The target is an acid phosphatase from Mesangiospermae.

Target sequence: MTTSSMASTTADNSQTTEPFSVLFVCLGNICRSPAAEGVFRHLVKERGLDSKFYIDSAGTINYHEGGPADPRMRAASKRRGVEITSISRPLRPSDFRDFDLILAMDKQNKGGIVH

Starting binder sequence: QIRRIRIEVVPPSDPAERREAERRRKEVKGGNGVSLAAFNDNGRPIEIFAYIEGDEIRIYIFDD

Structure prediction before any mutation:
């Protein structure tokens, strides 16, 4: 029996000298995916690894395109020292070529996609 | 150093998996990672927390 609540994706970046590119995806790209982007960037920065990653986020719809992440979330993240500066954009066909790993944040976005 | 990225969407339907996710949530709040309060598209509160374990970055979305 397959549960619909599970999304688990693993990628291995040990073989490249170029940054490993990661795209976080949710519906509107104003909350879940900017937050995932922010916490991921924060963690790699704390470990001195931020140059090893290229990190972005996108949405499956364009309703919020051009707008900032949710202001309540941005305020809360700033209090935690996590900067969220993303601007909402929809997924593009080029994302599937350009990103090593695409990670969905809910069932509507499906699990991660790796080229 | 970092060789893997793992993302798991919570809450799991299985009670044992849910207890494990809650245990790791406490570990993150104990200083081994970062957590962030957010909201889904419906305005319901969610929590995203992430930590590094060995060569792996793990990210959990806790949606109660």
């Amino acid at each position: 029996m397959t549960t619909s609540s599970m999304a688990s994706t693993t990628a291995d970046n040990s073989q490249t000298t170029e940054p490993f590119s990661v795209l976080f995806v949710c519906l509107g790209n104003i909350c879940r995916s900017p937050a995932a982007e922010g916490v991921f960037r924060h963690l790699v920065k704390e470990r001195g690894l931020d140059s090893k990653f290229y990190i972005d986020s996108a949405g499956t719809i364009n309703y919020h395109e051009g707008g900032p992440a949710d202001p309540r979330m941005r305020a809360a993240s700033k209090r935690r020292g996590v900067e969220i500066t993303s601007i909402s954009r929809p997924l593009r066909p080029s994302d599937f070529r350009d990103f090593d790993l695409i990670l969905a944040m809910d069932k509507q976005n499906k699990g991660g996609i790796v080229h | 150093q970092i060789r893997r990225i793992r993302i798991e969407v919570v809450p799991p339907s299985d009670p044992a998996e849910r207890r494990e996710a809650e245990r790791r949530r406490k570990e993150v709040k104990g200083g081994n990672g970062v957590s962030l309060a957010a909201f889904n598209d419906n305005g319901r509160p969610i929590e995203i927390f992430a930590y590094i374990e060995g060569d792996e970055i793990r990210i959990y979305i806790f949606d109660d």

None of these binders has been made or tested, so every structure and binding effect here is a prediction.

Problem: I'm worried F39R might wreck binding. Should I be?

Solution: Yes, binding is predicted to worsen, so the starting design remains the template, the best design so far. Binder Phe39, on the second strand, packs against target Arg72. The variant has no reliable pose, but placing one arginine beside another plausibly causes repulsion.

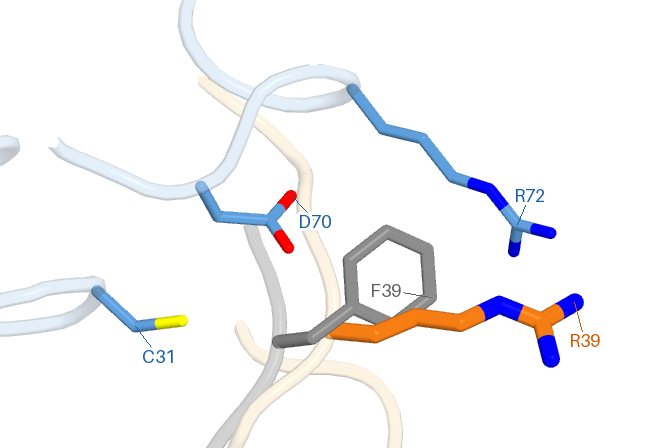
F39R near target Cys31, Asp70 and Arg72, with the old side chain gray, the new one orange and target residues blue. Here and below, any dashes link polar atoms that lie close in one sampled model; the text follows the consensus of the predictions, so the two can differ.

Problem: Suppose someone swaps in I7P, S35N and D41N. Is that an upgrade?

Solution: No, it is a predicted downgrade, with an uncertain pose. In the template, Ile7 packs against target Phe24, Leu103 and Met105, Ser35 hydrogen-bonds to target Arg80, and Asp41 forms a salt bridge with target Arg32. Proline can disrupt a strand and Asn41 lacks the charge, but no single mutation can be blamed.

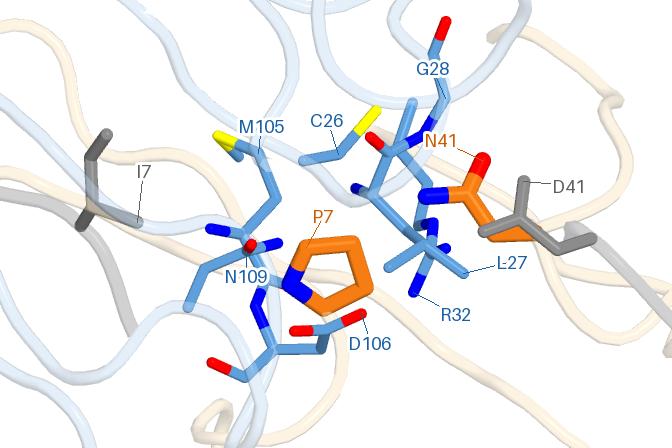
I7P and D41N overlaid on the template's pose, near target Leu27, Arg32 and Met105.

Problem: I am working through a panel of designs. Does F39L make the binder stick better?

Solution: No, predicted binding stays roughly where it was, and the template keeps Phe39. Leucine preserves the packing against target Arg72, although binder Ser35 loses a hydrogen bond to target Arg80. Position 39 seems to accept a hydrophobic side chain without a ring.

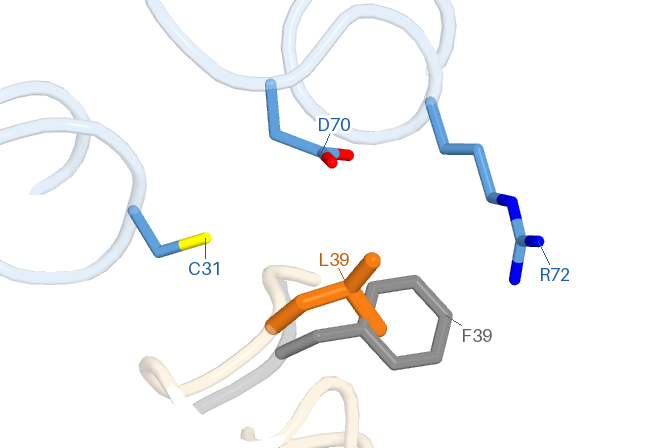
F39L near target Cys31, Asp70 and Arg72.

Problem: Relative to the template, is the I2Y variant a tighter or a looser binder?

Solution: Looser, by prediction. Ile2, in the binder's opening loop, rests against target Leu49. A larger, more polar tyrosine may fit that hydrophobic spot poorly, though its placement is unresolved.

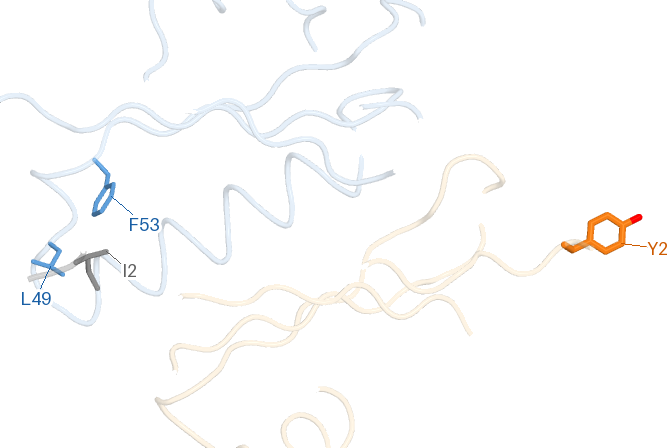
I2Y overlaid on the template's pose, near target Leu49 and Phe53.

Problem: Tell me if R6E, N40R and D41I together compromise binding.

Solution: Yes, modelled binding suffers, and no dependable pose emerges. Binder Arg6 and Asn40 only graze target Ser8 and Arg32, respectively, while binder Asp41 packs against target Leu27 and pairs with Arg32. Removing that negative charge and adding a positive one nearby could be costly, but the effects are not separated.

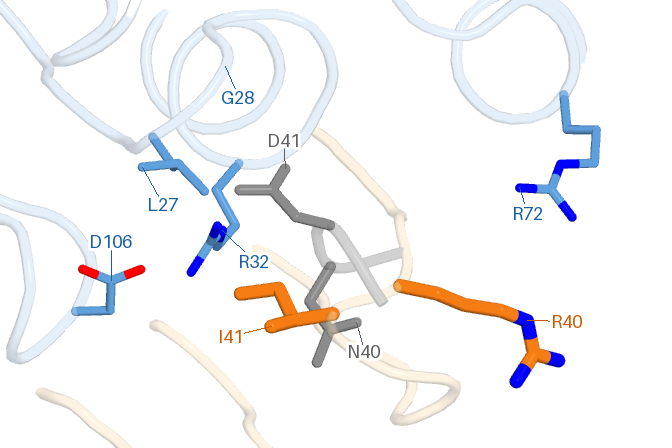
D41I and N40R overlaid on the template's pose, near target Leu27, Arg32 and Asp106.

Problem: Should I worry that I57W might wreck binding?

Solution: Yes, binding is expected to weaken. Ile57, on the binder's fourth strand, packs against Phe40 in a target helix. The variant cannot be placed with confidence, but tryptophan may simply be too bulky here.

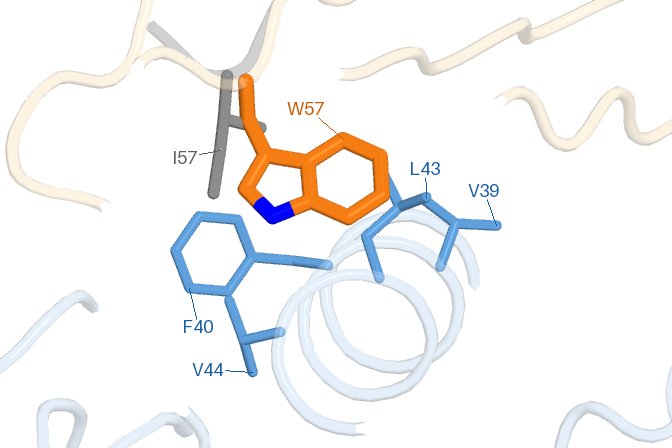
I57W overlaid on the template's pose, near target Val39, Phe40 and Leu43.

Problem: Would swapping in S35W be an upgrade for binding?

Solution: No, the prediction is more of a wash, and the template keeps Ser35. This residue hydrogen-bonds to target Arg80 through both backbone and side chain. Tryptophan removes the hydroxyl, which may be dispensable, but the variant's pose is too uncertain to show what survives.

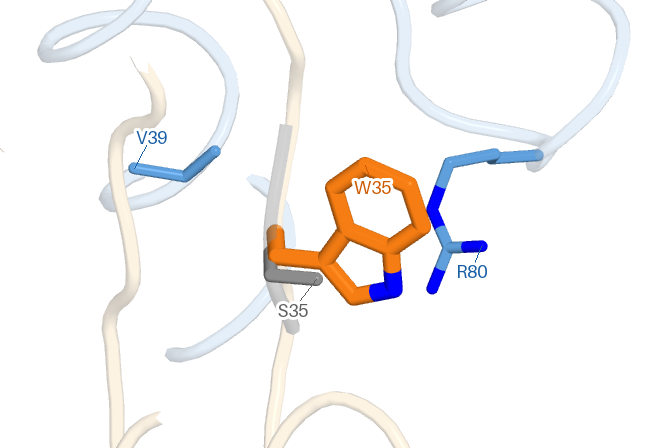
S35W near target Val39 and Arg80.

Problem: Do E8K, A50E and Y51S make the binder stick better?

Solution: No, they make computed binding worse and leave the pose in doubt. Binder Glu8 has no lasting target contact, Tyr51 only brushes target Leu43, and Ala50 packs against target Val39. Forcing a charged glutamate against valine is a plausible cause, though the other mutations may contribute.

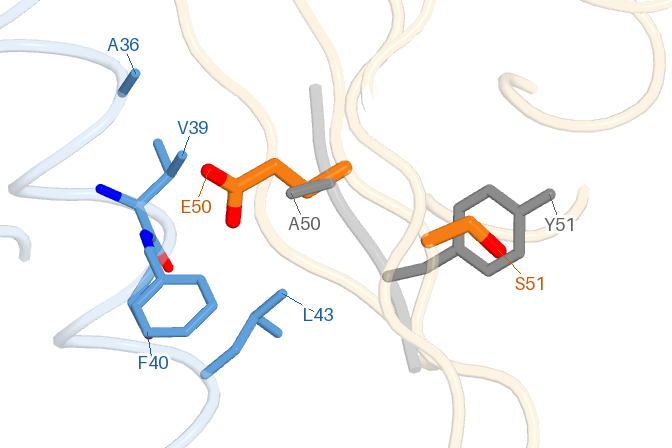
A50E and Y51S overlaid on the template's pose, near target Val39, Phe40 and Leu43.

Problem: Is the E8R variant a tighter or a looser binder than the template?

Solution: Neither; predicted affinity is about the same, so Glu8 stays. Neither side chain at this first-strand position touches the target consistently, which may explain the tolerance. A new salt bridge between binder Asp63 and target Arg32 brings no clear benefit.

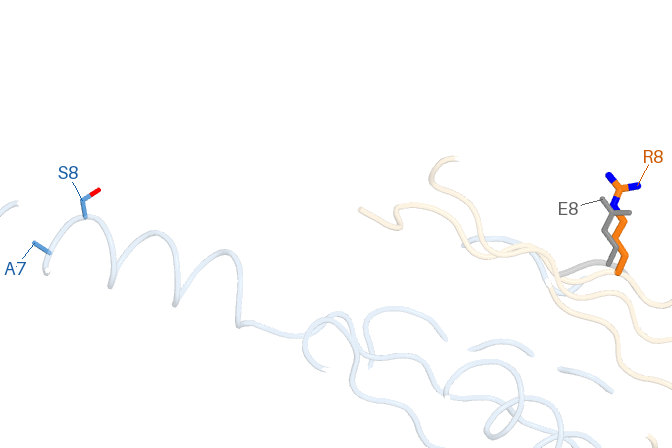
E8R near target Ala7 and Ser8.

Problem: Tell me if A50S compromises binding.

Solution: It does, according to the prediction. Ala50, on the binder's third strand, presents a methyl group to target Val39. Although the variant's pose is unreliable, the result suggests that this hydrophobic contact disfavors even a small polar group, consistent with the earlier variant containing glutamate.

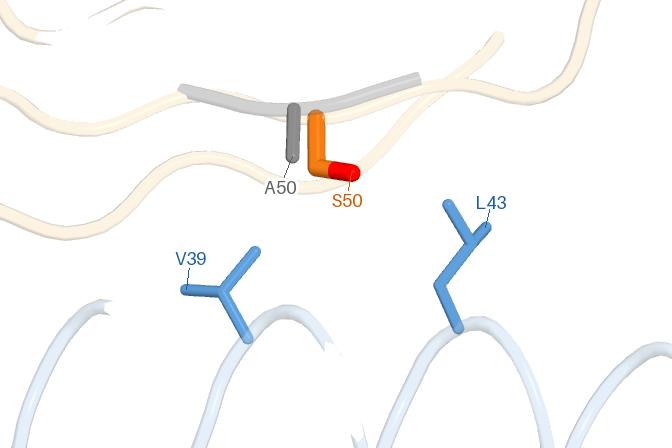
A50S near target Val39 and Leu43.

Problem: I'm concerned that Q1W might harm binding. Should I be?

Solution: Yes, predicted binding declines. Gln1, at the binder's tip, makes only glancing contact with target Leu49, and the tryptophan variant has no trustworthy pose. The contacts do not explain the loss.

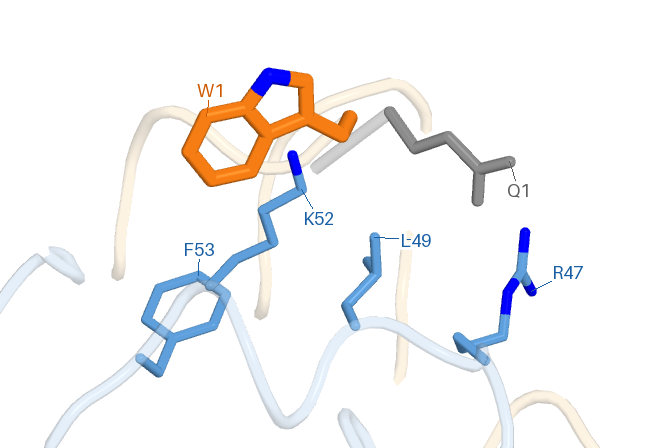
Q1W near target Arg47, Leu49, Lys52 and Phe53.

Problem: Suppose someone introduces A37P. Is that an upgrade?

Solution: Yes, it is a large predicted upgrade, and this variant becomes the template. Ala37, on the binder's second strand, only skims target Met73 and Ala76, whereas proline packs against Ala76. The pose shifts, bringing binder Leu36 onto target Val82, Phe39 onto target Cys31 and Ile57 onto target Leu43, while Ser35 gives up a hydrogen bond to target Arg80. Proline's ring may both fill space and hold the backbone in a favorable shape.

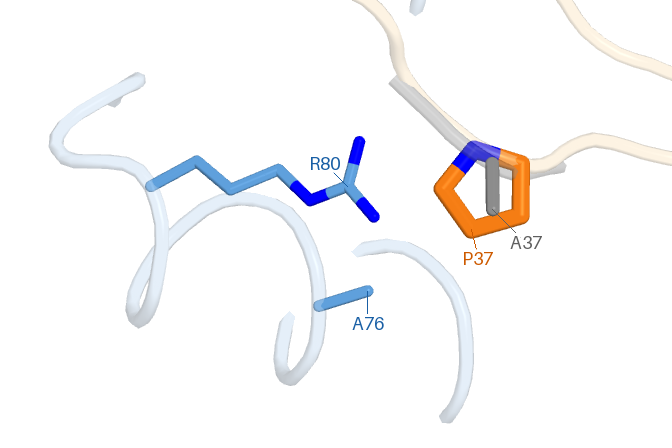
A37P near target Ala76 and Arg80.

Problem: In your view, does R6H make the binder stick better?

Solution: No, modelled binding is about level, so the template keeps Arg6. In this pose, neither arginine nor histidine engages the target steadily from the first strand. Binder Ile57 loses contact with target Leu43 at no evident cost.

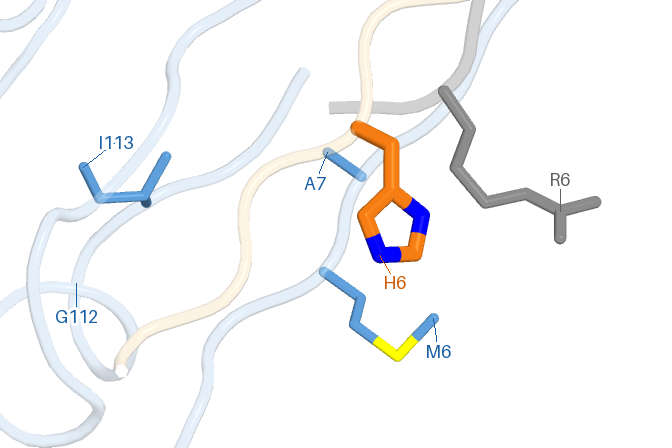
R6H near target Met6, Ala7, Gly112 and Ile113.

Problem: Relative to the template, does the L36Q variant bind more tightly or more loosely?

Solution: Much more loosely, by prediction, so Leu36 stays. This second-strand leucine nestles among target Ala35, Val39, Ser77, Arg80 and Val82. Glutamine keeps Ala35, Val39 and Ser77 but loses the others, and its polar amide probably suits this largely hydrophobic pocket poorly. The pose also shifts, placing binder Asp41 near the like charge of target Asp106. New packing by binder Val9 and Pro37 does not compensate.

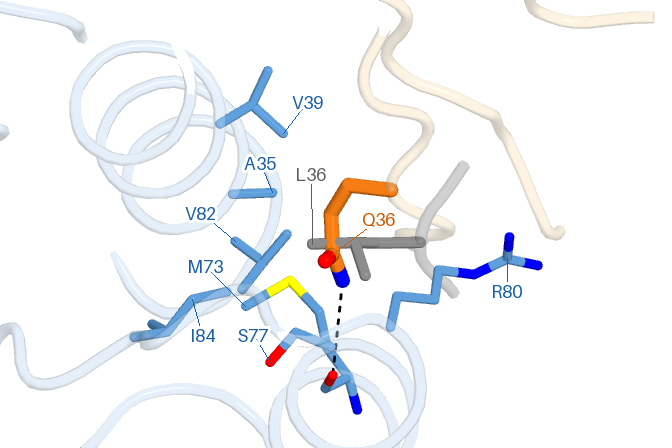
L36Q near target Ala35, Val39, Ser77, Arg80 and Val82.

Problem: Tell me if A38T compromises binding.

Solution: It doesn't; it strengthens predicted binding and joins A37P in the template. Binder Ala38 has only marginal contact with target Met73. Threonine hydrogen-bonds to the backbone of target Cys31 and packs against Arg32, Ala35 and Met73, so its hydroxyl and methyl both appear useful. As the pose shifts, binder Leu36 trades target Val82 for Met73 and Ala76, Pro37 reaches target Arg80, and Ile52 and Ile57 leave target Leu43.

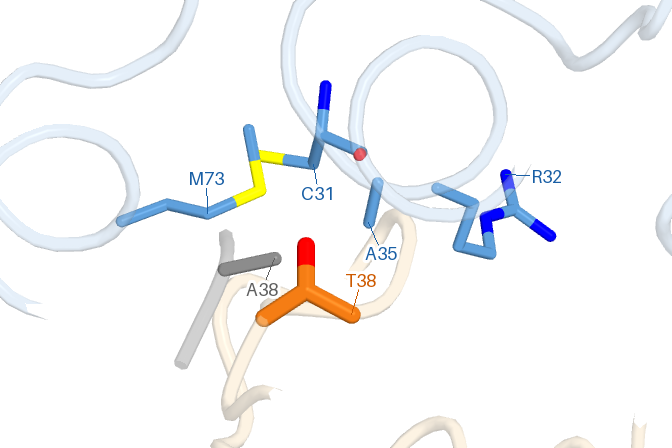
A38T near target Cys31, Arg32, Ala35 and Met73.

Problem: I'm worried I5L, I7V and E17R might wreck binding. Should I be?

Solution: No, they are expected to enhance it, and all are carried forward. On the binder's first strand, Leu5 keeps isoleucine's contacts with target Phe40 and Leu101 and adds Val22, Phe24 and Leu103. Val7 preserves the packing on target Leu103 and Met105, while helical position 17 makes no steady contact before or after. Binder Ile57 regains target Leu43, and Ile48 loses target Ala36. Leucine's broader packing is a plausible explanation, but no variant isolates it.

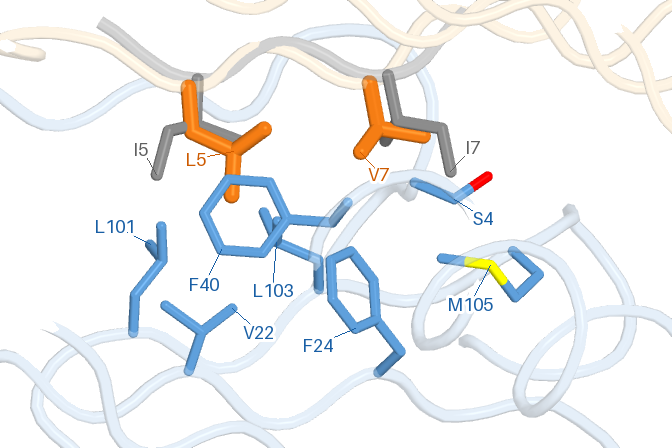
I5L and I7V near target Val22, Phe24, Phe40, Leu101, Leu103 and Met105.

The best design overall carries I5L, I7V, E17R, A37P and A38T. It is predicted to bind far better than the starting design, with a confidently modelled interface.

Final binder sequence: QIRRLRVEVVPPSDPARRREAERRRKEVKGGNGVSLPTFNDNGRPIEIFAYIEGDEIRIYIFDD

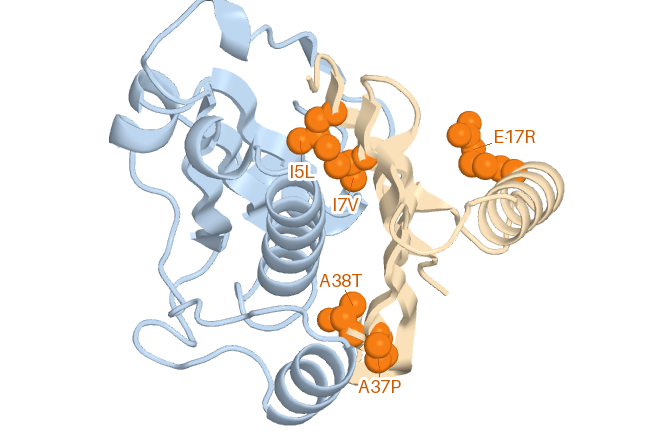
The final complex, with the target pale blue, the binder pale orange and the mutated side chains as orange spheres.

For this target, the predictions favor a mostly hydrophobic set of binder strands with a few well-placed polar groups. The second strand supplies the clearest gains: proline at 37 against target Ala76 and Arg80, and threonine at 38 reaching the backbone of target Cys31. Beside them, position 36 favors leucine in its pocket, and position 39 takes phenylalanine or leucine against target Arg72.

Aliphatic side chains at binder positions 5 and 7 cover the target's hydrophobic strands and Met105. Ile2, Ala50 and Ile57 are worth keeping against target Leu49, Val39 and Phe40, respectively. The binder's Asp41 salt bridge to target Arg32 and its Ser35 backbone hydrogen bond to target Arg80 persist, though neither is tested in isolation. Binder positions 6 and 8 appear tolerant.

The predictions argue against polar replacements at binder positions 36 and 50, arginine at 39, and the bulky aromatics tried at 1, 2 and 57.